Substitutions in a nanobody against an IS110-like transposase domain

The target is the Transposase IS110-like N-terminal domain-containing protein from Bacillota.

Target sequence: MEILIERCCGLDVHKKSITACIITPKGKEIRSFETLTRRLVDLVDWIKSERCSHVAMESTGDYWKPIYNLLELEDVKPIVVNAQHIKAVPGEKRM

Starting nanobody, numbered sequentially along the chain: QVQLQESGGGLVQTGGSLRLSCKASGRTSGIVVMAWSRQAPGKQREFVASIIVSDGTTYYSGSVKGRFTVSRDNAKETVYLQMNDLKPEDSAVYYCAALSVSRRGGRLEPDRYWGRGTQVTVSS

The two are predicted to dock like this:
Amino acid sequence: MEILIERCCGLDVHKKSITACIITPKGKEIRSFETLTRRLVDLVDWIKSERCSHVAMESTGDYWKPIYNLLELEDVKPIVVNAQHIKAVPGEKRM
Amino acid sequence: QVQLQESGGGLVQTGGSLRLSCKASGRTSGIVVMAWSRQAPGKQREFVASIIVSDGTTYYSGSVKGRFTVSRDNAKETVYLQMNDLKPEDSAVYYCAALSVSRRGGRLEPDRYWGRGTQVTVSS
């Protein structure tokens, strides 16, 4: 199993949807999933199939907890991040 | 946007110890993981250790567990790798890496950054 930081996932978790961005040596891929139990399993399956070593997620509300629990069960390293630390970088607006 | 600078590599005898340092600079507020990987000549790069910035949780490869310790100084944006009971198979270029997250187009996107590496050589 490849456990390099080269394969990582960011999750943007909302009440009804999760947007996932996986980065690998091949590039970035973005998918969206509904926050239904079956769709969360599909998300975790995708993360595992890409052999992601880490999954970062924002802790908005309680909607992140089901996916966090699934990731722990599957031995994928979940990370809950402070929203203040992931705000847009000043001066990076594109016009 | 993130620069990583490793230090502390060198030559050490089997059974010895060495401490690597990695200082992060630039736009470091989005860093969520700092990690060490290594690559020996003719081999694929392999994971060594990582630490979660927010809570200090650590992870280790099986080959180094119990011998290496990763830690972090939050105030200095620096991660360390304490390497004990070193073996010749630990000889490699050690790379510091950072997993950062940012918002781009309203999405949470990961980015990865790597340092230039520091050579560790363990003599018999």

All structures and binding outcomes here are computed by a prediction model, not measured in a laboratory.

1. What does V32I, in CDR1, do to the starting nanobody? Prediction: Predicted binding is improved. Valine and isoleucine both rest against target I79, so the extra carbon may simply fill that hydrophobic contact better. This mutant becomes the incumbent, the best design so far, on which the next is built and against which it is judged.

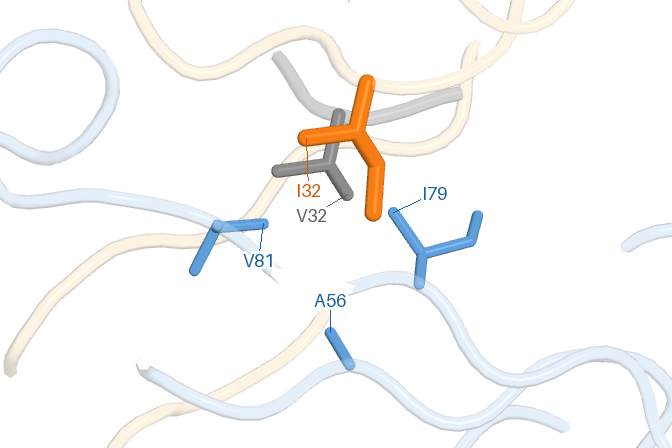
V32I near target A56, I79 and V81, with the old side chain gray, the new one orange and target residues blue. Throughout, dashed lines are the polar contacts of just the one model drawn; a bond that most other predictions lack is treated as absent in the text.

2. What follows from T57D in CDR2 together with R112Y in CDR3? Prediction: Predicted affinity increases. Binder T57 has no steady contact, whereas D57 grazes the oppositely charged target K77. Binder Y112 stays against target E6 and I23 but gives up arginine's contact with I5 and its hydrogen bond to the E6 backbone. Binder D111 also gains a salt bridge to target K28. Either substitution could be responsible, and both are carried forward.

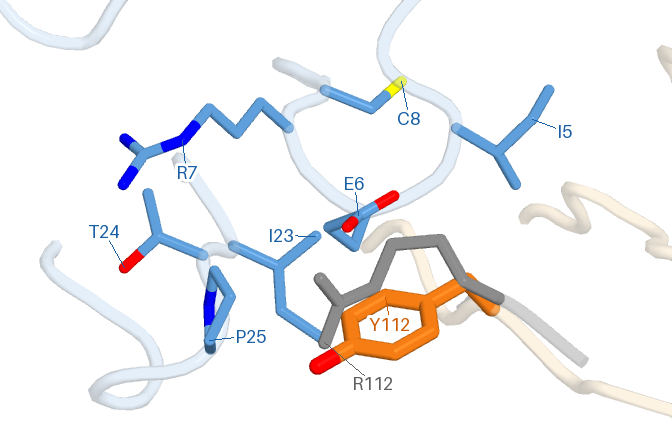
R112Y beside target I5, E6, C8 and I23.

3. How does the CDR1 pair G30N and V33S fare? Prediction: This mutant is a far poorer predicted binder and is set aside. Binder N30 gains a hydrogen bond to the backbone of target K87, but S33 loses valine's contacts with target I5 and H54, and binder A97 also leaves I5. Lost nonpolar packing is a plausible cause, though the substitutions are not tested separately.

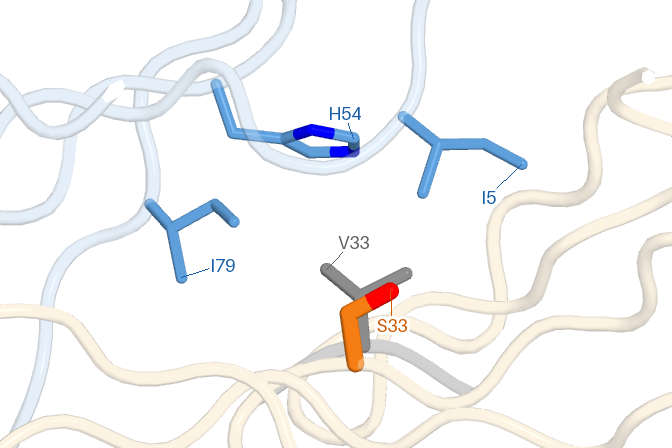
V33S with target I5, H54 and I79.

4. What is the effect of S100R in CDR3? Prediction: Predicted binding is essentially unchanged, and the incumbent stays. Neither serine nor arginine holds a steady contact with the target, which probably explains the indifference. A new backbone hydrogen bond between binder G30 and target H85 brings no evident benefit.

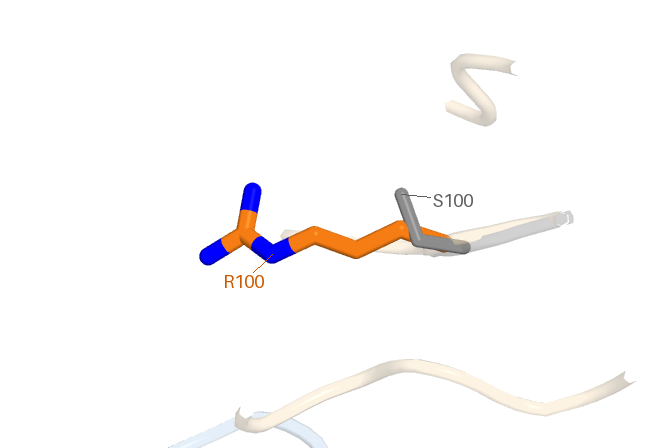
S100R, with no target residue close enough to draw.

5. What happens when CDR3 takes both L99K and G105S? Prediction: The mutant is a better predicted binder and becomes the incumbent. Binder L99 lies against target I5, C8 and H54. Lysine keeps the packing on I5 and C8 and adds hydrogen bonds to target S53, H54 and the backbone of L4 and R7, as suits a hydrocarbon stem with a polar tip. At binder position 105, previously without a steady partner, the backbone now hydrogen-bonds to target E92. The credit cannot be divided between the substitutions.

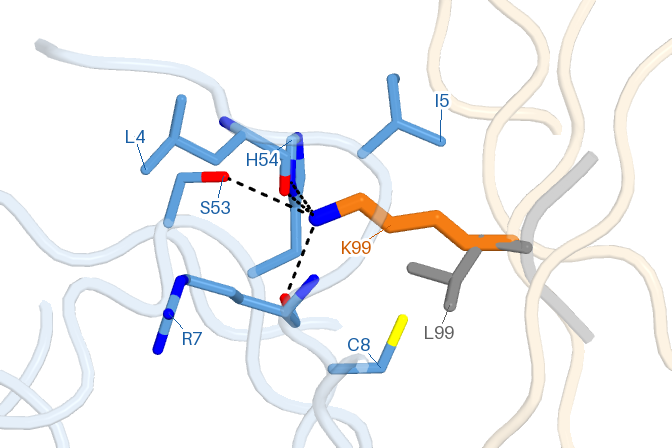
L99K among target L4, I5, R7, C8, S53 and H54.

6. Does L108F, in CDR3, make a difference? Prediction: Predicted affinity stays about level, so leucine is retained. Binder L108 sits on target L11, A56, M57 and V81. Phenylalanine covers these and extends over G10, D12 and E58, but the backbone hydrogen bond to D12 disappears, and binder I32 leaves target I79. The patch seems to accept a larger hydrophobe without rewarding it.

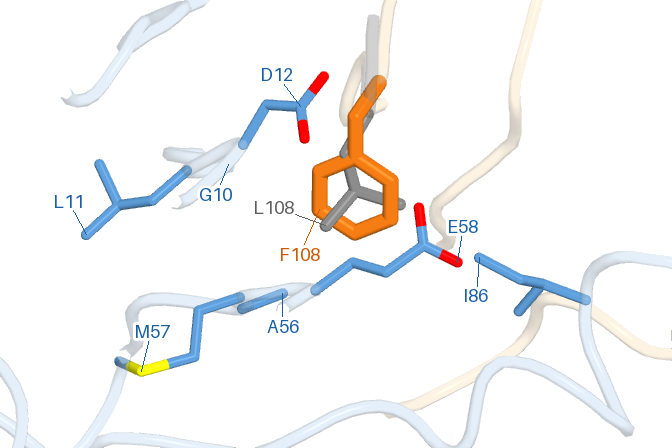
L108F with target G10, L11, D12, A56, M57 and E58.

7. How does D55V in CDR2 combine with L108I? Prediction: Predicted binding is greatly reduced, and neither is kept. The model cannot place this mutant reliably, so there are no new contacts to interpret. In the incumbent, binder D55 only brushes target K77, while L108 is well engaged. Isoleucine's branch near the backbone might fit that site badly, but losing the aspartate could also matter.

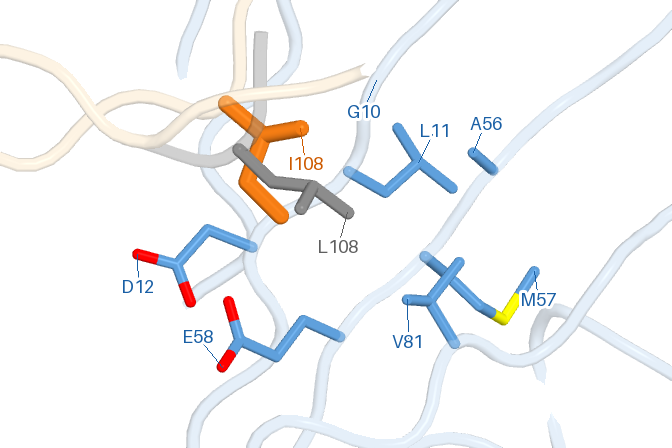
L108I with target L11, D12, A56, M57 and V81.

8. What does P110E do in CDR3? Prediction: Predicted affinity decreases sharply, so proline stays. Binder P110 nestles against target C8, C9, C21 and I23, whereas the mutant has no dependable bound arrangement. Glutamate would bring a charge to this nonpolar surface and remove proline's restraint on the loop, and either could be costly.

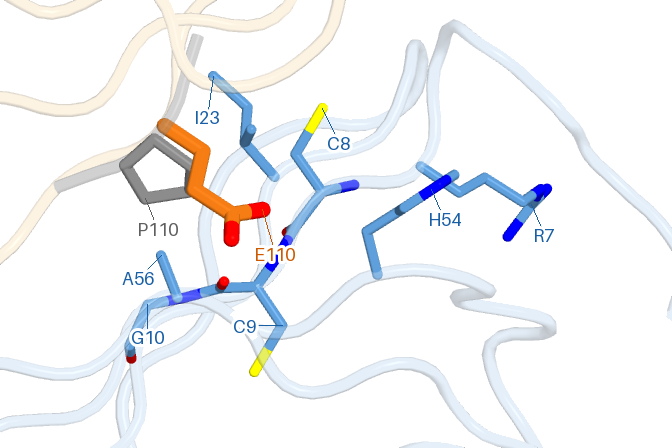
P110E laid onto the incumbent's pose, near target C8, C9, G10 and I23.

9. What if K99L and Y112R restore two starting residues? Prediction: The result is a much poorer predicted binder, and the incumbent stands. Binder L99 touches target C8 and H54 but cannot make lysine's side-chain hydrogen bonds. Binder R112 regains its bond to the backbone of target E6, while binder W114 loses its own hydrogen bond to E6. This supports K99 and Y112 as a pair without isolating either.

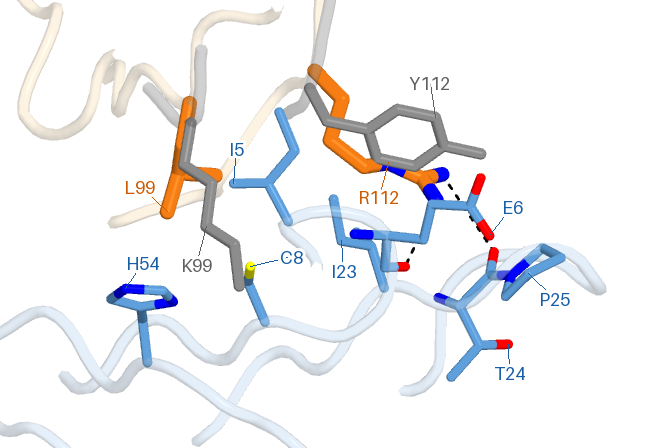
K99L and Y112R with target I5, E6, C8, I23 and H54.

10. How does the incumbent respond to S102R in CDR3? Prediction: Predicted binding is about the same, and the substitution is dropped. Binder S102 only skims target I86, K87 and V89, and arginine skims just I86. The position appears too peripheral for the added size and charge to matter.

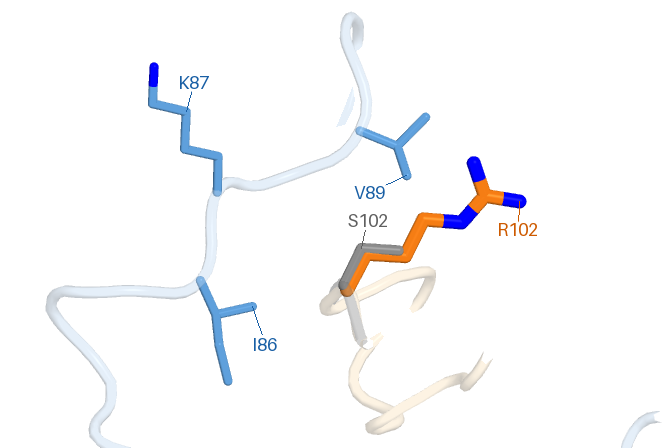
S102R near target I86, K87 and V89.

11. What comes of V101L, next door in CDR3? Prediction: Predicted affinity decreases, so valine remains. Binder V101 contacts target I86, and leucine reaches A56 and V81 as well. However, binder L108 loses target A56, binder I32 loses target I79, and binder S29 loses its hydrogen bond to the backbone of target H85. The longer side chain may be displacing its neighbours.

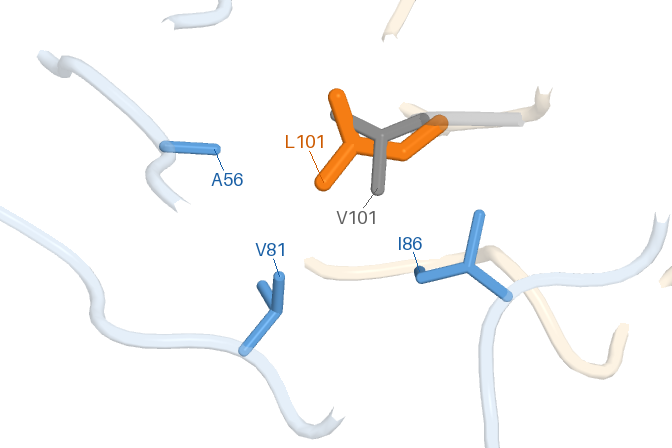
V101L with target A56, V81 and I86.

12. What is the outcome of I32F in CDR1 with R103T in CDR3? Prediction: Predicted binding is strongly reduced, and the pair is discarded. Binder F32 keeps target I79 and adds A56. Binder R103 forms salt bridges with target D12 and E58 and backbone hydrogen bonds with K87 and V89, while threonine makes only glancing contact with I86 and E92. Losing the charge pairing is the likelier cause, although the bulk of F32 may contribute.

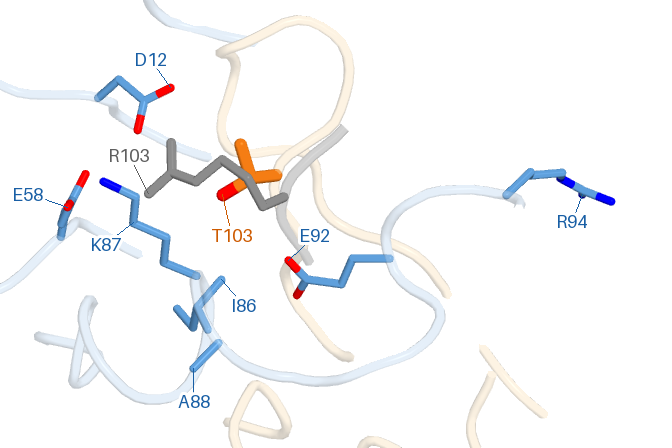
R103T with target D12, E58, I86, K87 and E92.

13. How do S50G in CDR2 and D111I in CDR3 fare together? Prediction: Predicted affinity falls steeply, and the incumbent is retained. No reliable complex emerges for the mutant. Beforehand, binder S50 lightly touches target I3, and binder D111 lightly touches target C8 and I23. Such marginal contacts do not explain so large a loss.

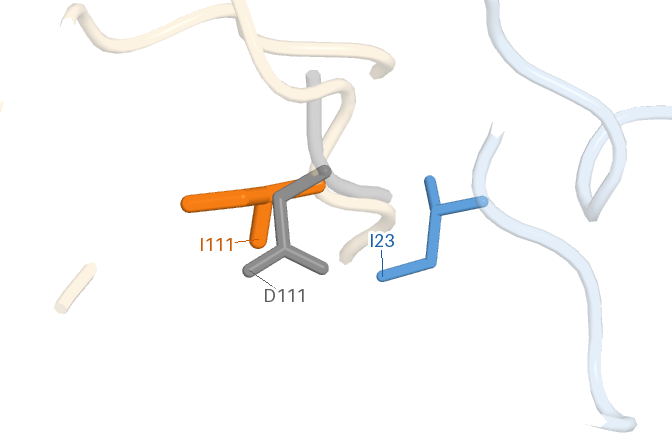
D111I laid onto the incumbent's pose, beside target I23.

14. What if S105G and Y112R return those positions to their starting residues? Prediction: This is a far poorer predicted binder, so S105 and Y112 stay. Binder G105 loses the backbone hydrogen bond to target E6's distant counterpart, E92. Binder R112 contacts target E6 and C8, as tyrosine does, and adds hydrogen bonds to the backbone of E6 and T24. Mutant 9 shares Y112R and also suffers, which suggests a preference for tyrosine, but each carries a second substitution.

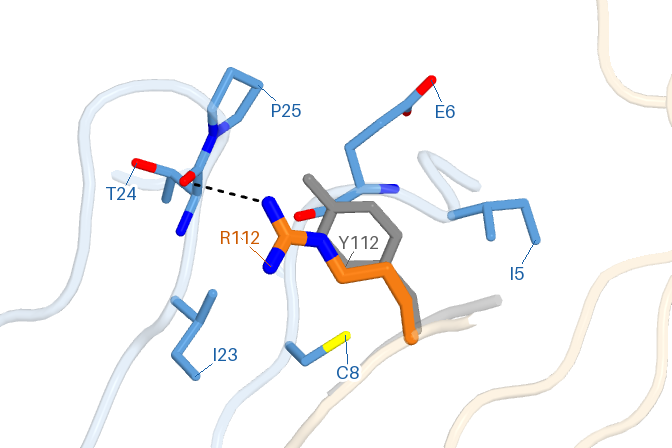
Y112R with target E6, C8, I23 and T24.

15. What do L108N and Y112L do together in CDR3? Prediction: Predicted binding is heavily reduced, and neither is adopted. The model finds no convincing placement. Asparagine would put a polar amide where binder L108 meets target L11, A56, M57 and V81, and leucine would remove the aromatic ring lying against target E6 and C8. Either change could account for the loss.

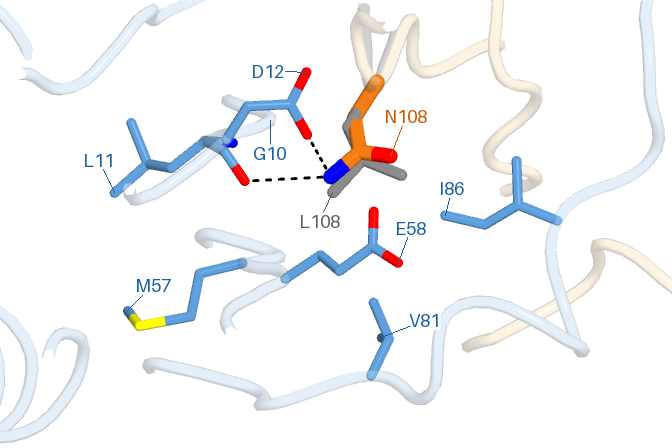
L108N with target G10, L11, D12, M57 and V81.

16. What is the effect of R107Y in CDR3? Prediction: Predicted affinity increases, making this mutant the incumbent. Binder R107 lies on target T19 and I30 with its positive charge close to target K28. Tyrosine keeps I30, picks up C21 and hydrogen-bonds to K28. Replacing a likely repulsion with a hydrogen bond, while still covering nonpolar surface, plausibly explains the gain, even though binder L108 loses its backbone bond to target D12.

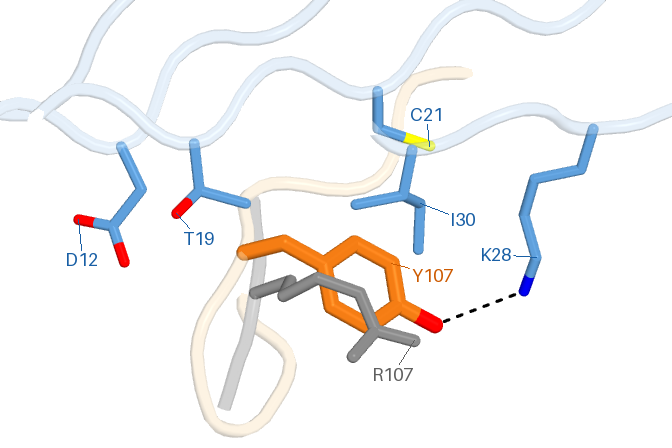
R107Y with target T19, C21, K28 and I30.

17. Does the charge reversal R27E in CDR1 matter? Prediction: Predicted binding is effectively unchanged, and arginine is kept. Binder R27 leans on target V89, whereas glutamate has no steady partner. That contact therefore seems to contribute little.

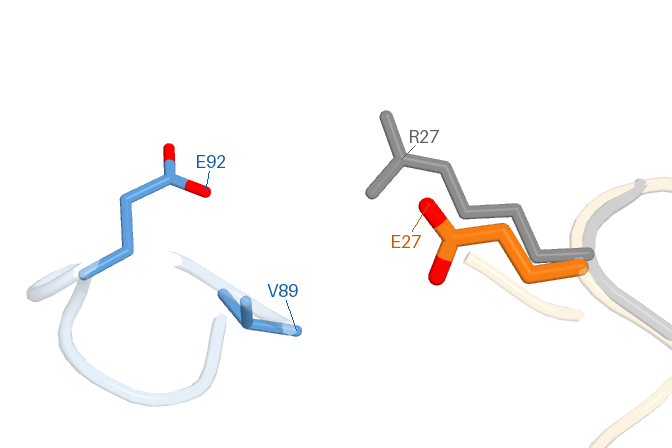
R27E near target V89 and E92.

18. What happens with S54D in CDR2? Prediction: The mutant is a much poorer predicted binder and is not carried forward. Binder S54 makes only faint contact with target I79, and the mutant cannot be positioned with confidence. A charge beside that hydrophobic residue may be unwelcome, but the contacts do not establish the cause.

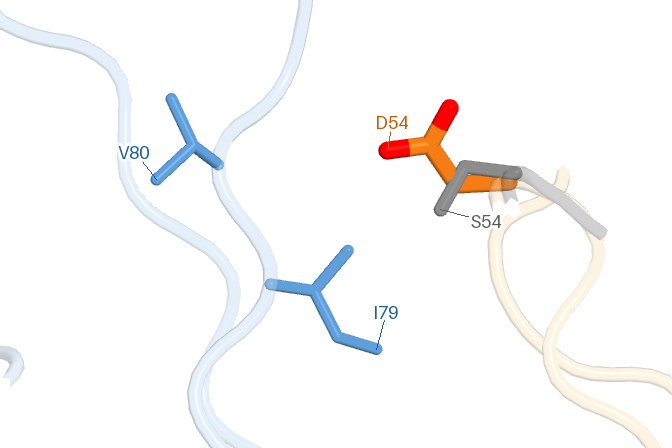
S54D laid onto the incumbent's pose, near target I79 and V80.

19. How does I52T in CDR2 fare? Prediction: Predicted affinity holds roughly steady, and isoleucine stays. Both residues lie against target K77 and I79. Threonine has a similar branched shape, which may be enough to preserve the contact despite its hydroxyl group.

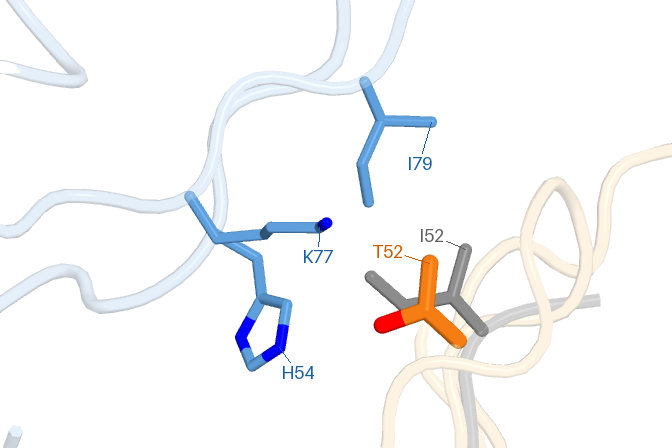
I52T with target H54, K77 and I79.

The best design overall is mutant 16, which carries V32I, T57D, L99K, G105S, R107Y and R112Y. It is a far better predicted binder than the starting nanobody, and its interface is modelled with confidence.

Final sequence: QVQLQESGGGLVQTGGSLRLSCKASGRTSGIIVMAWSRQAPGKQREFVASIIVSDGDTYYSGSVKGRFTVSRDNAKETVYLQMNDLKPEDSAVYYCAAKSVSRRSGYLEPDYYWGRGTQVTVSS

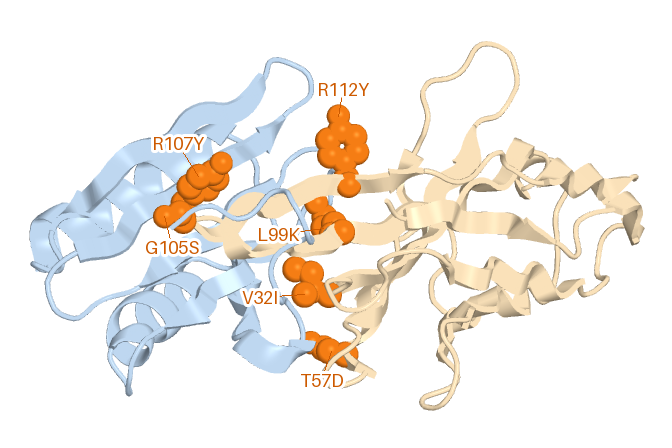
The final complex, with the target pale blue, the binder pale orange and side chains that differ from the start as orange spheres.

The predictions favor a binder whose CDR3 covers the target's nonpolar strand surface and complements the charges around it. They favor proline at binder position 110 against target C8, C9, C21 and I23, leucine or phenylalanine at 108 against target A56 and M57, and a compact valine at 101 against target I86. Near target K28 they prefer tyrosine to arginine at binder position 107, with binder E109 supplying a salt bridge.

Support for other CDR3 choices comes only from paired substitutions: arginine at 103 for target D12 and E58, lysine at 99 for the target backbone around L4 to R7, serine at 105, and tyrosine at 112 against target I5, E6 and C8. The same caution applies to binder V33, on target H54, and binder D57, which ends up in a salt bridge with target K77. Isoleucine is favored over valine at binder position 32, although its contact with target I79 does not persist in the final model.

The predictions disfavor an acidic residue at binder position 110 or 54 and the longer leucine at 101. Less certainly, they disfavor polar replacements at 33 and 108, and isoleucine at 108. Arginine at the peripheral positions 100 and 102 gains nothing, and a side chain that touches more of the target does not necessarily improve predicted binding.